# Designing a minibinder against a DUF3489 domain

How does a small protein grip a surface lined with positive charge? The site on this DUF3489 domain-containing protein from Hyphomicrobiales sets arginines and lysines around a helical patch of histidine, serine, glycine and alanine. The long basic side chains offer both charged tips for pairing and hydrocarbon stems for packing, while the small residues leave little to hold.

Target sequence: MAKPKPQPIADAAPATLTSRTTKQELVLSLLNRKEGASVEDIMKATSWQGHSVRGFFAGTVKKKLGFTLTSSRAEGEVRRYRIELRGAR

Starting binder, 86 residues: SKKEMKKIIKKLKKIIRKKAKKPKNKKTLLKILKEAEKEGKGDPEKLLDYVSYYFEIYRSKNPDIAKVLLLLIEELEKEIAKLENQ

Predicted complex (target, then binder):
Amino acid sequence: MAKPKPQPIADAAPATLTSRTTKQELVLSLLNRKEGASVEDIMKATSWQGHSVRGFFAGTVKKKLGFTLTSSRAEGEVRRYRIELRGAR
Amino acid sequence: SKKEMKKIIKKLKKIIRKKAKKPKNKKTLLKILKEAEKEGKGDPEKLLDYVSYYFEIYRSKNPDIAKVLLLLIEELEKEIAKLENQ
């Protein structure tokens, strides 16, 4: 009469790995590369829109985490952004 | 340059005045723009970053404000592209 059995539980999917927190960690790793990342690189990696990437720069990277965010642009190329992950050094 | 930033801010204010229907929203948007301008320190790229940050805050909080902020983002992207092509 009652459902007596525990239903199969799908493995706790690492849904947190696809969450905003996981994507935030991905973006930080891209920005920490020697070559950094463009806004387009980050949009492709996260499926975020450009304004979400830029909001992350101002809100999370600069304000929340306090990292130094720098950028540069070679002639004819897109602007690339970098952080100093160990900016305290 | 300061002159280019002033021209950009003037265009963004014009968009706010034209597109913000409610006086309370217009006042809020002008305050947001003033704060983003201060935080951007005369750099249009940083201004775009901070306007985008405020868009993310208002997206769920006040969609009417967020809609206008998106228009500012689009205009800023256009203006930055012009500066990079000079």

Every structure and every effect on binding described here is computed by a predictive model, with nothing measured.

The binder meets the target mainly through its third helix, residues 45 to 56, with E39 reaching in from helix 2 and E84 from helix 4. Each variant is built on and compared with the reference, the best design so far. Residues belong to the binder unless marked as the target's.

## E45M and R59S

E45 forms salt bridges with target R54 and R79 and a hydrogen bond with target Y81. R59 grazes target H51 and S52. Is the E45M/R59S variant predicted to bind better or worse?

Result: Worse than the reference, with no reliable placement on the target. Methionine cannot form glutamate's salt bridges, which may contribute, but R59S could share the blame.

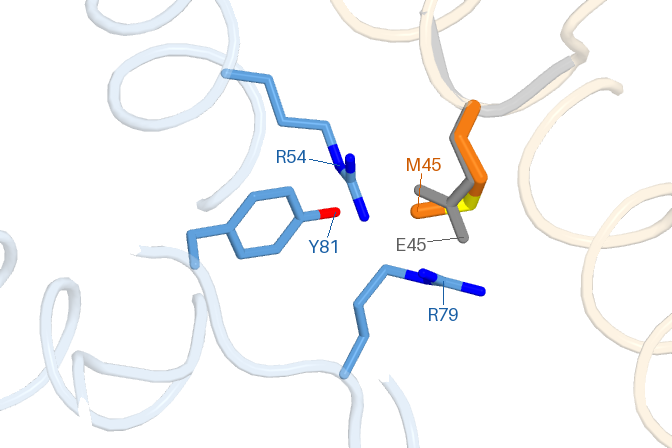
E45M, laid onto the earlier design's pose, near target R54, R79 and Y81, with the old side chain gray, the new one orange and target residues blue. These views use one predicted model apiece and draw its polar contacts as dashes; a bond that most other predictions lack is treated as absent in the text.

## E39W and F55Q

E39 pairs with target K63, and F55 rests against target H51. Do E39W and F55Q reduce the predicted hold?

Result: Yes, greatly, and the model cannot settle on a complex. A charge pair and an aromatic contact are removed together, so either could be responsible.

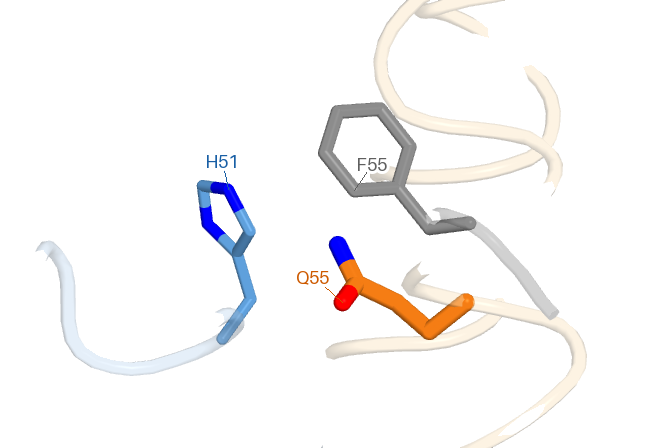
F55Q beside target H51.

## Y50W and R59Y

Y50 lies against target A58 and K63, while R59 sits at the edge of the interface. Are Y50W and R59Y bad news for predicted binding?

Result: Yes, this variant fares worse. W50 keeps the same partners and Y59 finds no lasting one. Elsewhere, E39 loses its salt bridge to target K63 and E56 its hydrogen bond to target H51. The larger rings may nudge the binder out of alignment.

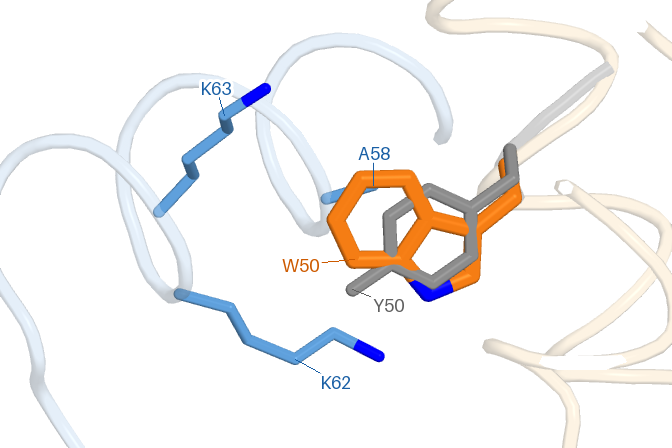
Y50W among target A58, K62 and K63.

## L48Y and F55Q

L48 leans on target R54, and F55 on target H51. Would L48Y with F55Q improve or worsen predicted binding?

Result: It is far worse than the reference, and the binding position becomes uncertain. Tyrosine may crowd the arginine, but F55Q has now appeared in two large declines, which casts suspicion on losing that ring.

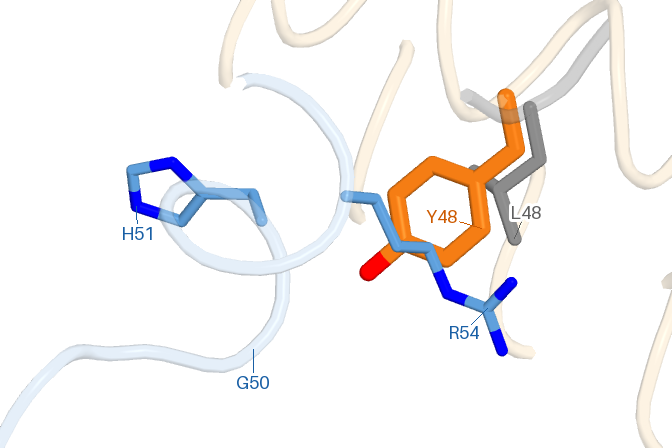
L48Y near target G50, H51 and R54.

## E39L and S52T

E39 neutralizes target K63, and the binder's small S52 nestles against target H51 and R54. Do E39L and S52T loosen the modelled grip?

Result: Yes, severely, leaving no trustworthy complex. Leucine cannot pair with lysine's charge, and threonine's extra methyl may not fit where the helices meet.

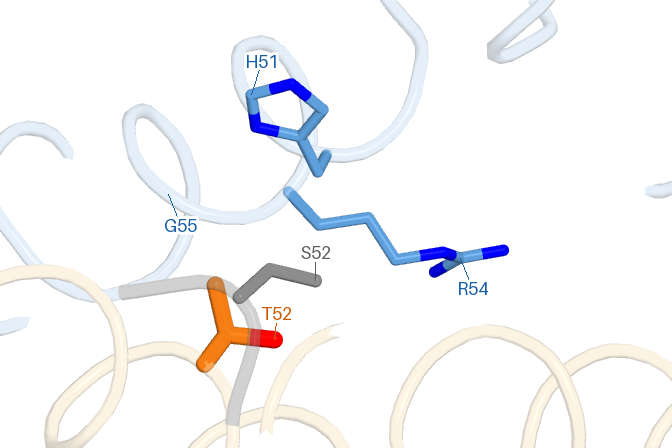
S52T near target H51, R54 and G55.

## D49E and E84D

D49 bridges target R54 and K62 and touches target F57. E84 rests on target R73. Are D49E and E84D bad news for predicted binding?

Result: Neither good nor bad; the reference stands. E49 keeps target F57 and K62, but target R54 trades both residue 49 and E45 for the binder's E77. D84 stays against target R73, adding a salt bridge and a backbone hydrogen bond. With both charges preserved, gains and losses seem to cancel.

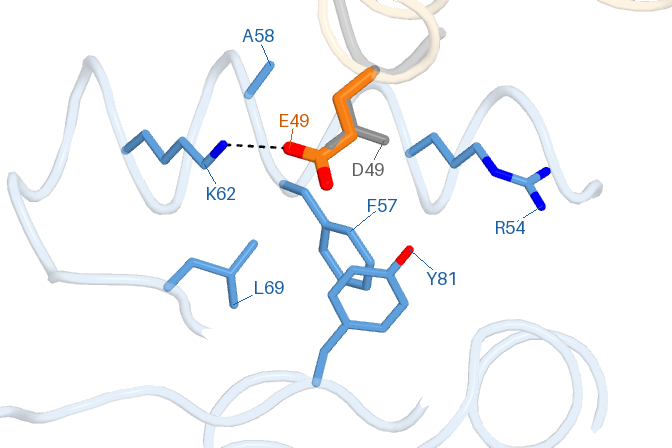
D49E among target R54, F57, A58, K62, L69 and Y81.

## E35K and K46L

E35, in helix 2, has no persistent contact with the target, and K46 only brushes target K62. Is the E35K/K46L variant expected to bind better or worse?

Result: Better than the reference, which it replaces, so both mutations carry forward. K35 stays clear of the target and L46 still just brushes target K62, so contacts do not explain the gain. Removing a positive charge near that lysine might help, as might a more stable binder helix.

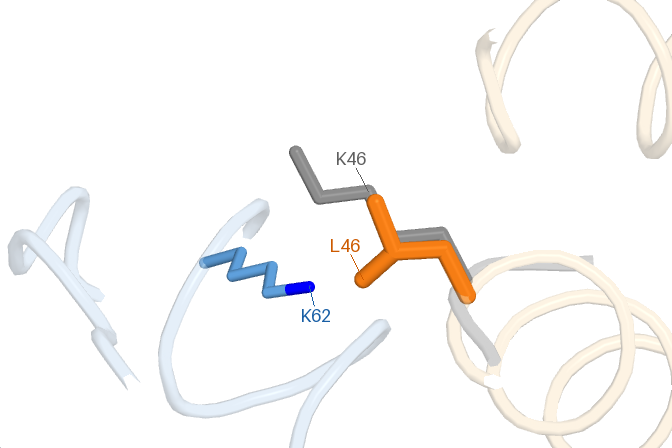
K46L beside target K62.

## E45Y and E74K

In the new reference, E45 pairs with target R54, lies against target R79 and hydrogen-bonds to target Y81. E74, in helix 4, has no regular target partner. Do E45Y and E74K reduce the predicted hold?

Result: No, the hold becomes much firmer, and this variant becomes the reference with both mutations kept. Y45 lies against target R79 without the salt bridge or hydrogen bond, and K74 stays out of the interface. An aromatic ring can offer arginine a broad face and a cation–π attraction, a plausible explanation, although E74K may contribute indirectly.

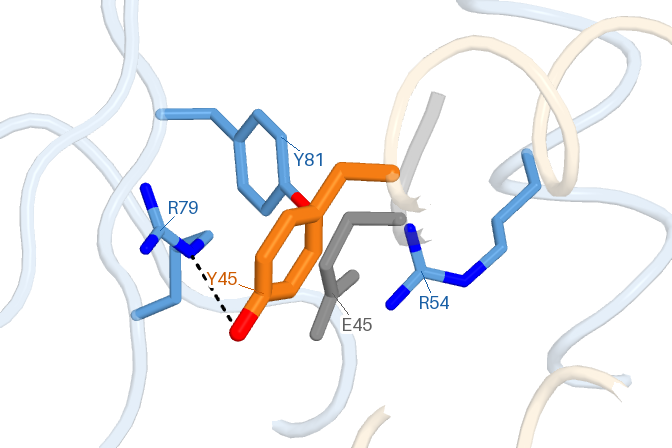
E45Y near target R54, R79 and Y81.

## Y45E and L48A

Y45 covers target R79, and L48 contacts target R54. Are Y45E and L48A bad news for predicted binding?

Result: Yes, very bad news. E45 pairs with target R54 and R79 and bonds to target Y81, while A48 still touches target R54. L70 reaches target H51, but E56 loses its hydrogen bond there and its packing against target S52. The recovered polar contacts apparently cannot offset shedding nonpolar surface at both positions.

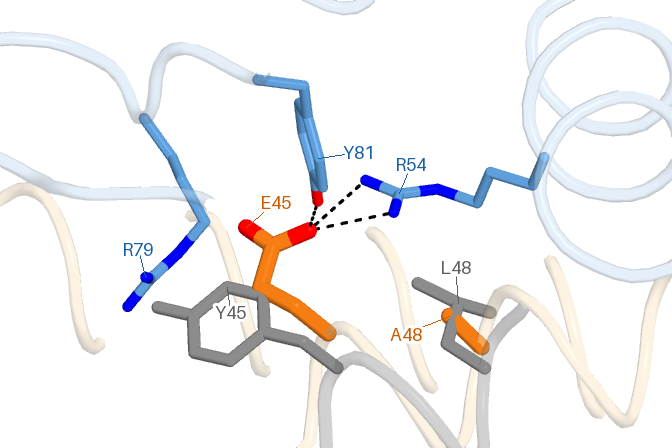
Y45E and L48A near target R54, R79 and Y81.

## Y45E and S52I

Y45 rests on target R79, and the binder's S52 fits against target H51 and R54. Would Y45E with S52I raise or lower predicted binding?

Result: It falls far below the reference, with no dependable docked structure. Isoleucine is branched and much larger than serine, so crowding is plausible, but the tyrosine is lost as well.

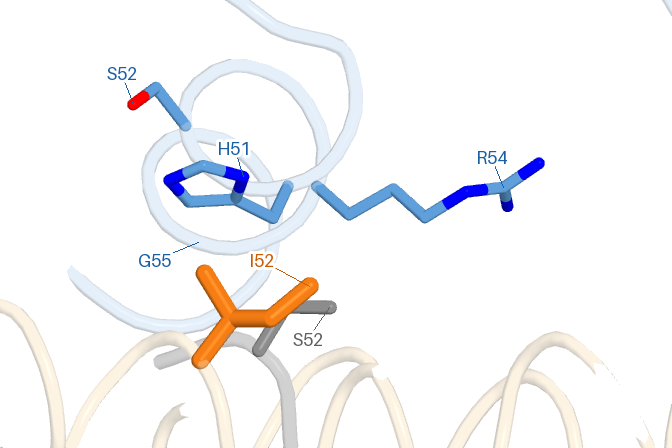
S52I near target H51, S52, R54 and G55.

## S52I and E77D

The binder's S52 contacts target H51 and R54, while its E77 has no stable target contact in the reference. Do S52I and E77D weaken the modelled hold?

Result: Yes, sharply, and again the binder cannot be placed reliably. Y45 is intact here and E77D is a mild change, so bulk at position 52 is the likelier cause.

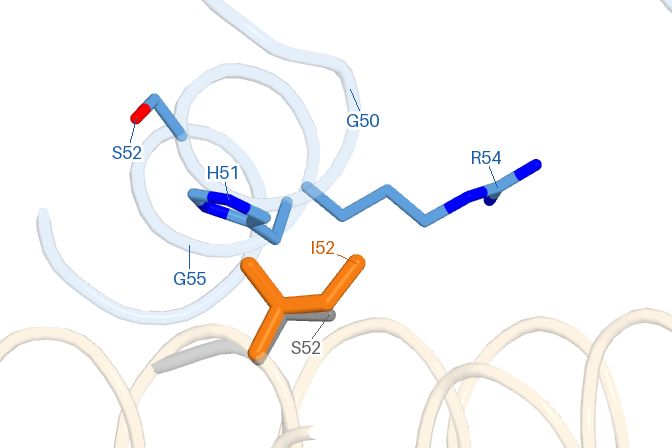
S52I, laid onto the earlier design's pose, near target G50, H51, S52, R54 and G55.

## Y45E and I73G

Y45 sits against target R79, and I73, in helix 4, skims target H51. Do Y45E and I73G harm predicted binding?

Result: Yes, greatly. E45 again pairs with both target R54 and R79 and bonds to target Y81, while G73 has no lasting target contact. The repeated decline suggests that the ring suits this spot better than the acid, though glycine may also destabilize helix 4.

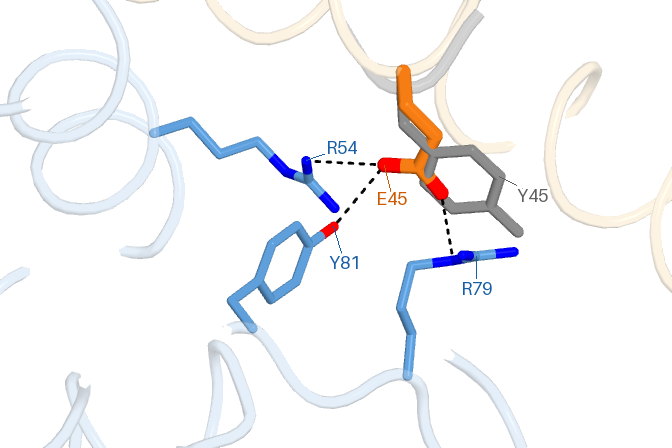
Y45E near target R54, R79 and Y81.

## Y45Q and Y53L

Y45 contacts target R79, while Y53 spreads over target A58, G59 and K63. Is the Y45Q/Y53L variant predicted to bind better or worse?

Result: Far worse than the reference. Q45 touches target R79 and bonds to target Y81. L53 keeps target A58 and G59 but loses target K63. E56 gains packing with target H51, and E84 a salt bridge with target R79, yet these seem poor compensation for two rings lying along basic side chains.

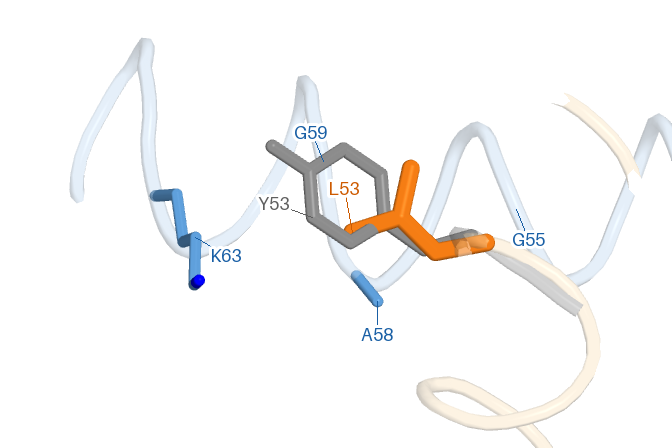
Y53L near target G55, A58, G59 and K63.

## E39V and E84R

E39 pairs with target K63. In this reference, E84 lies against target R73 and makes a backbone hydrogen bond with it. Do E39V and E84R reduce the predicted hold?

Result: Yes, by a wide margin, and no convincing complex emerges. One acid facing a lysine disappears, and another becomes a positive charge beside an arginine, so poorer charge matching is a likely cause.

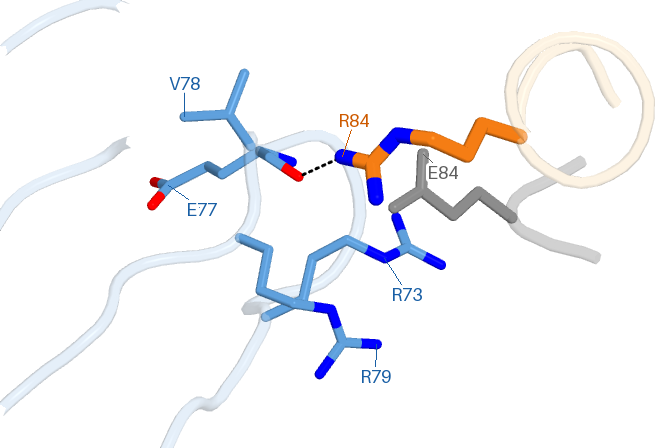
E84R near target R73, E77, V78 and R79.

## L46K and E56D

L46 lightly touches target K62. E56 hydrogen-bonds to target H51 and S52 and also rests against that serine. Are L46K and E56D bad news for predicted binding?

Result: Yes, it is worse. D56 only grazes target H51, S52 and G55, probably because aspartate is one carbon too short to keep the bonds. K46 remains marginal to target K62, which Y50 now contacts. Undoing K46L may also cost something.

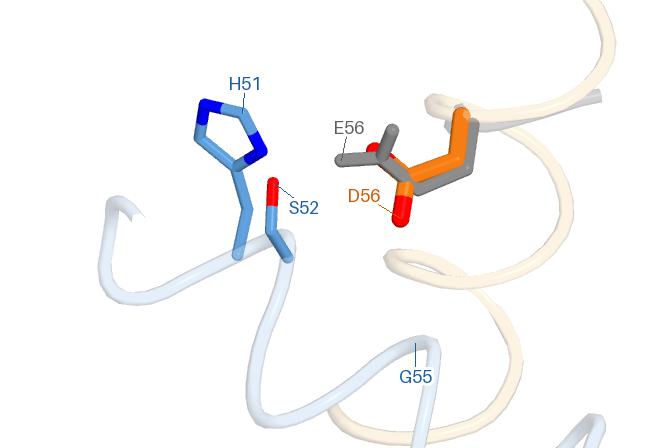
E56D near target H51, S52 and G55.

## E39N and S52D

E39 forms its salt bridge with target K63, and the binder's S52 tucks against target H51 and R54. Would E39N with S52D bind better or worse in the model?

Result: Far worse than the reference, with the binder's position unresolved. Asparagine lacks the charge for the salt bridge. Aspartate might seem suited to the nearby arginine, but may be too large or too costly to bury.

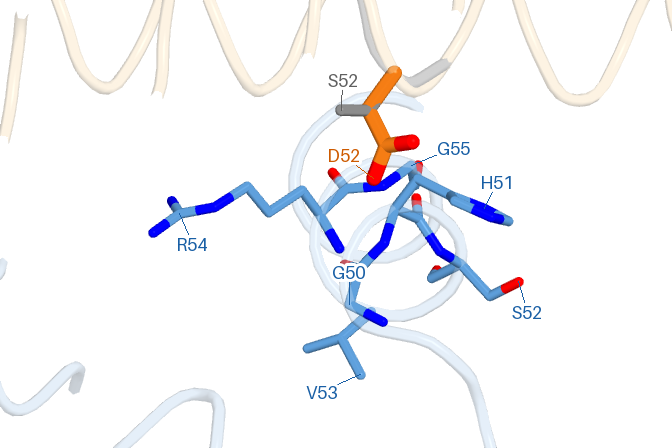
S52D, laid onto the earlier design's pose, near target G50, H51, S52, V53, R54 and G55.

## D49F and F55L

D49 links target R54 and K62 beside target F57, and F55 meets target H51. Do D49F and F55L loosen the predicted grip?

Result: Yes, drastically; the model finds no credible arrangement. Phenylalanine puts uncharged bulk between two positive groups, and leucine lacks a flat face for the histidine. Either could explain the decline.

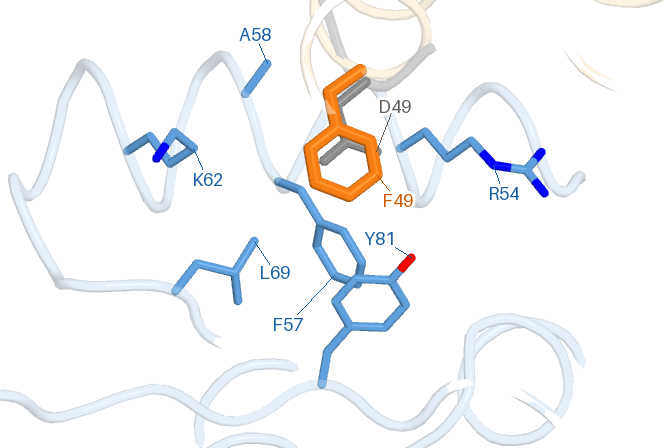
D49F among target R54, F57, A58, K62, L69 and Y81.

## D49G and F55M

D49 holds target R54 and K62, and F55 lies against target H51. Are D49G and F55M bad news for predicted binding?

Result: Yes, it is far worse, again without a well-defined complex. Glycine adds no bulk but removes the acid and may loosen the helix. Since the ring at 55 also goes, the two effects cannot be separated.

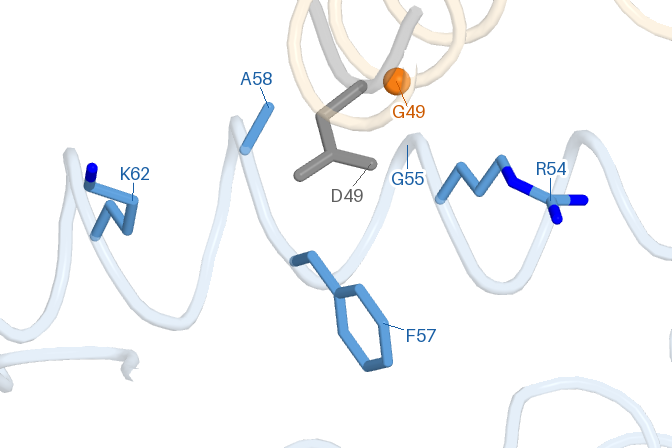
D49G near target R54, G55, F57, A58 and K62.

## The resulting design

The best design overall is the E45Y/E74K variant, which also carries E35K and K46L. It is predicted to bind far better than the start, through a confidently modelled interface.

Final sequence: SKKEMKKIIKKLKKIIRKKAKKPKNKKTLLKILKKAEKEGKGDPYLLLDYVSYYFEIYRSKNPDIAKVLLLLIKELEKEIAKLENQ

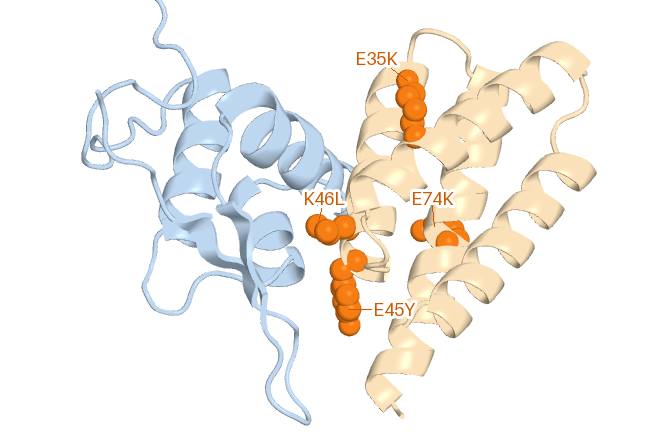
The whole final complex, with the target pale blue, the binder pale orange and side chains that differ from the start as orange spheres.

## What this target wants from a binder

The predictions favor a helix that mixes aromatic rings with well-placed acids. Because mutations come in pairs, each preference is an inference.

The favored rings are Y45 against target R79, Y50 and Y53 over target A58 and K63, and F55 against target H51, with L48 adding nonpolar contact to target R54. The favored acids are E39 facing target K63, residue 49 facing target R54 and K62, and residue 84 beside target R73; swapping aspartate and glutamate at 49 and 84 together is tolerated. Position 56 appears to need glutamate's reach to target H51 and S52. Position 52 appears to need a small side chain, as every variant replacing its serine does far worse.

The predictions argue against enlarging residue 52, removing the rings at 45, 53 or 55, and neutralizing or reversing those acids. They also caution against judging a design by its salt bridges: at position 45, the favored design gives up charge pairing for an aromatic face.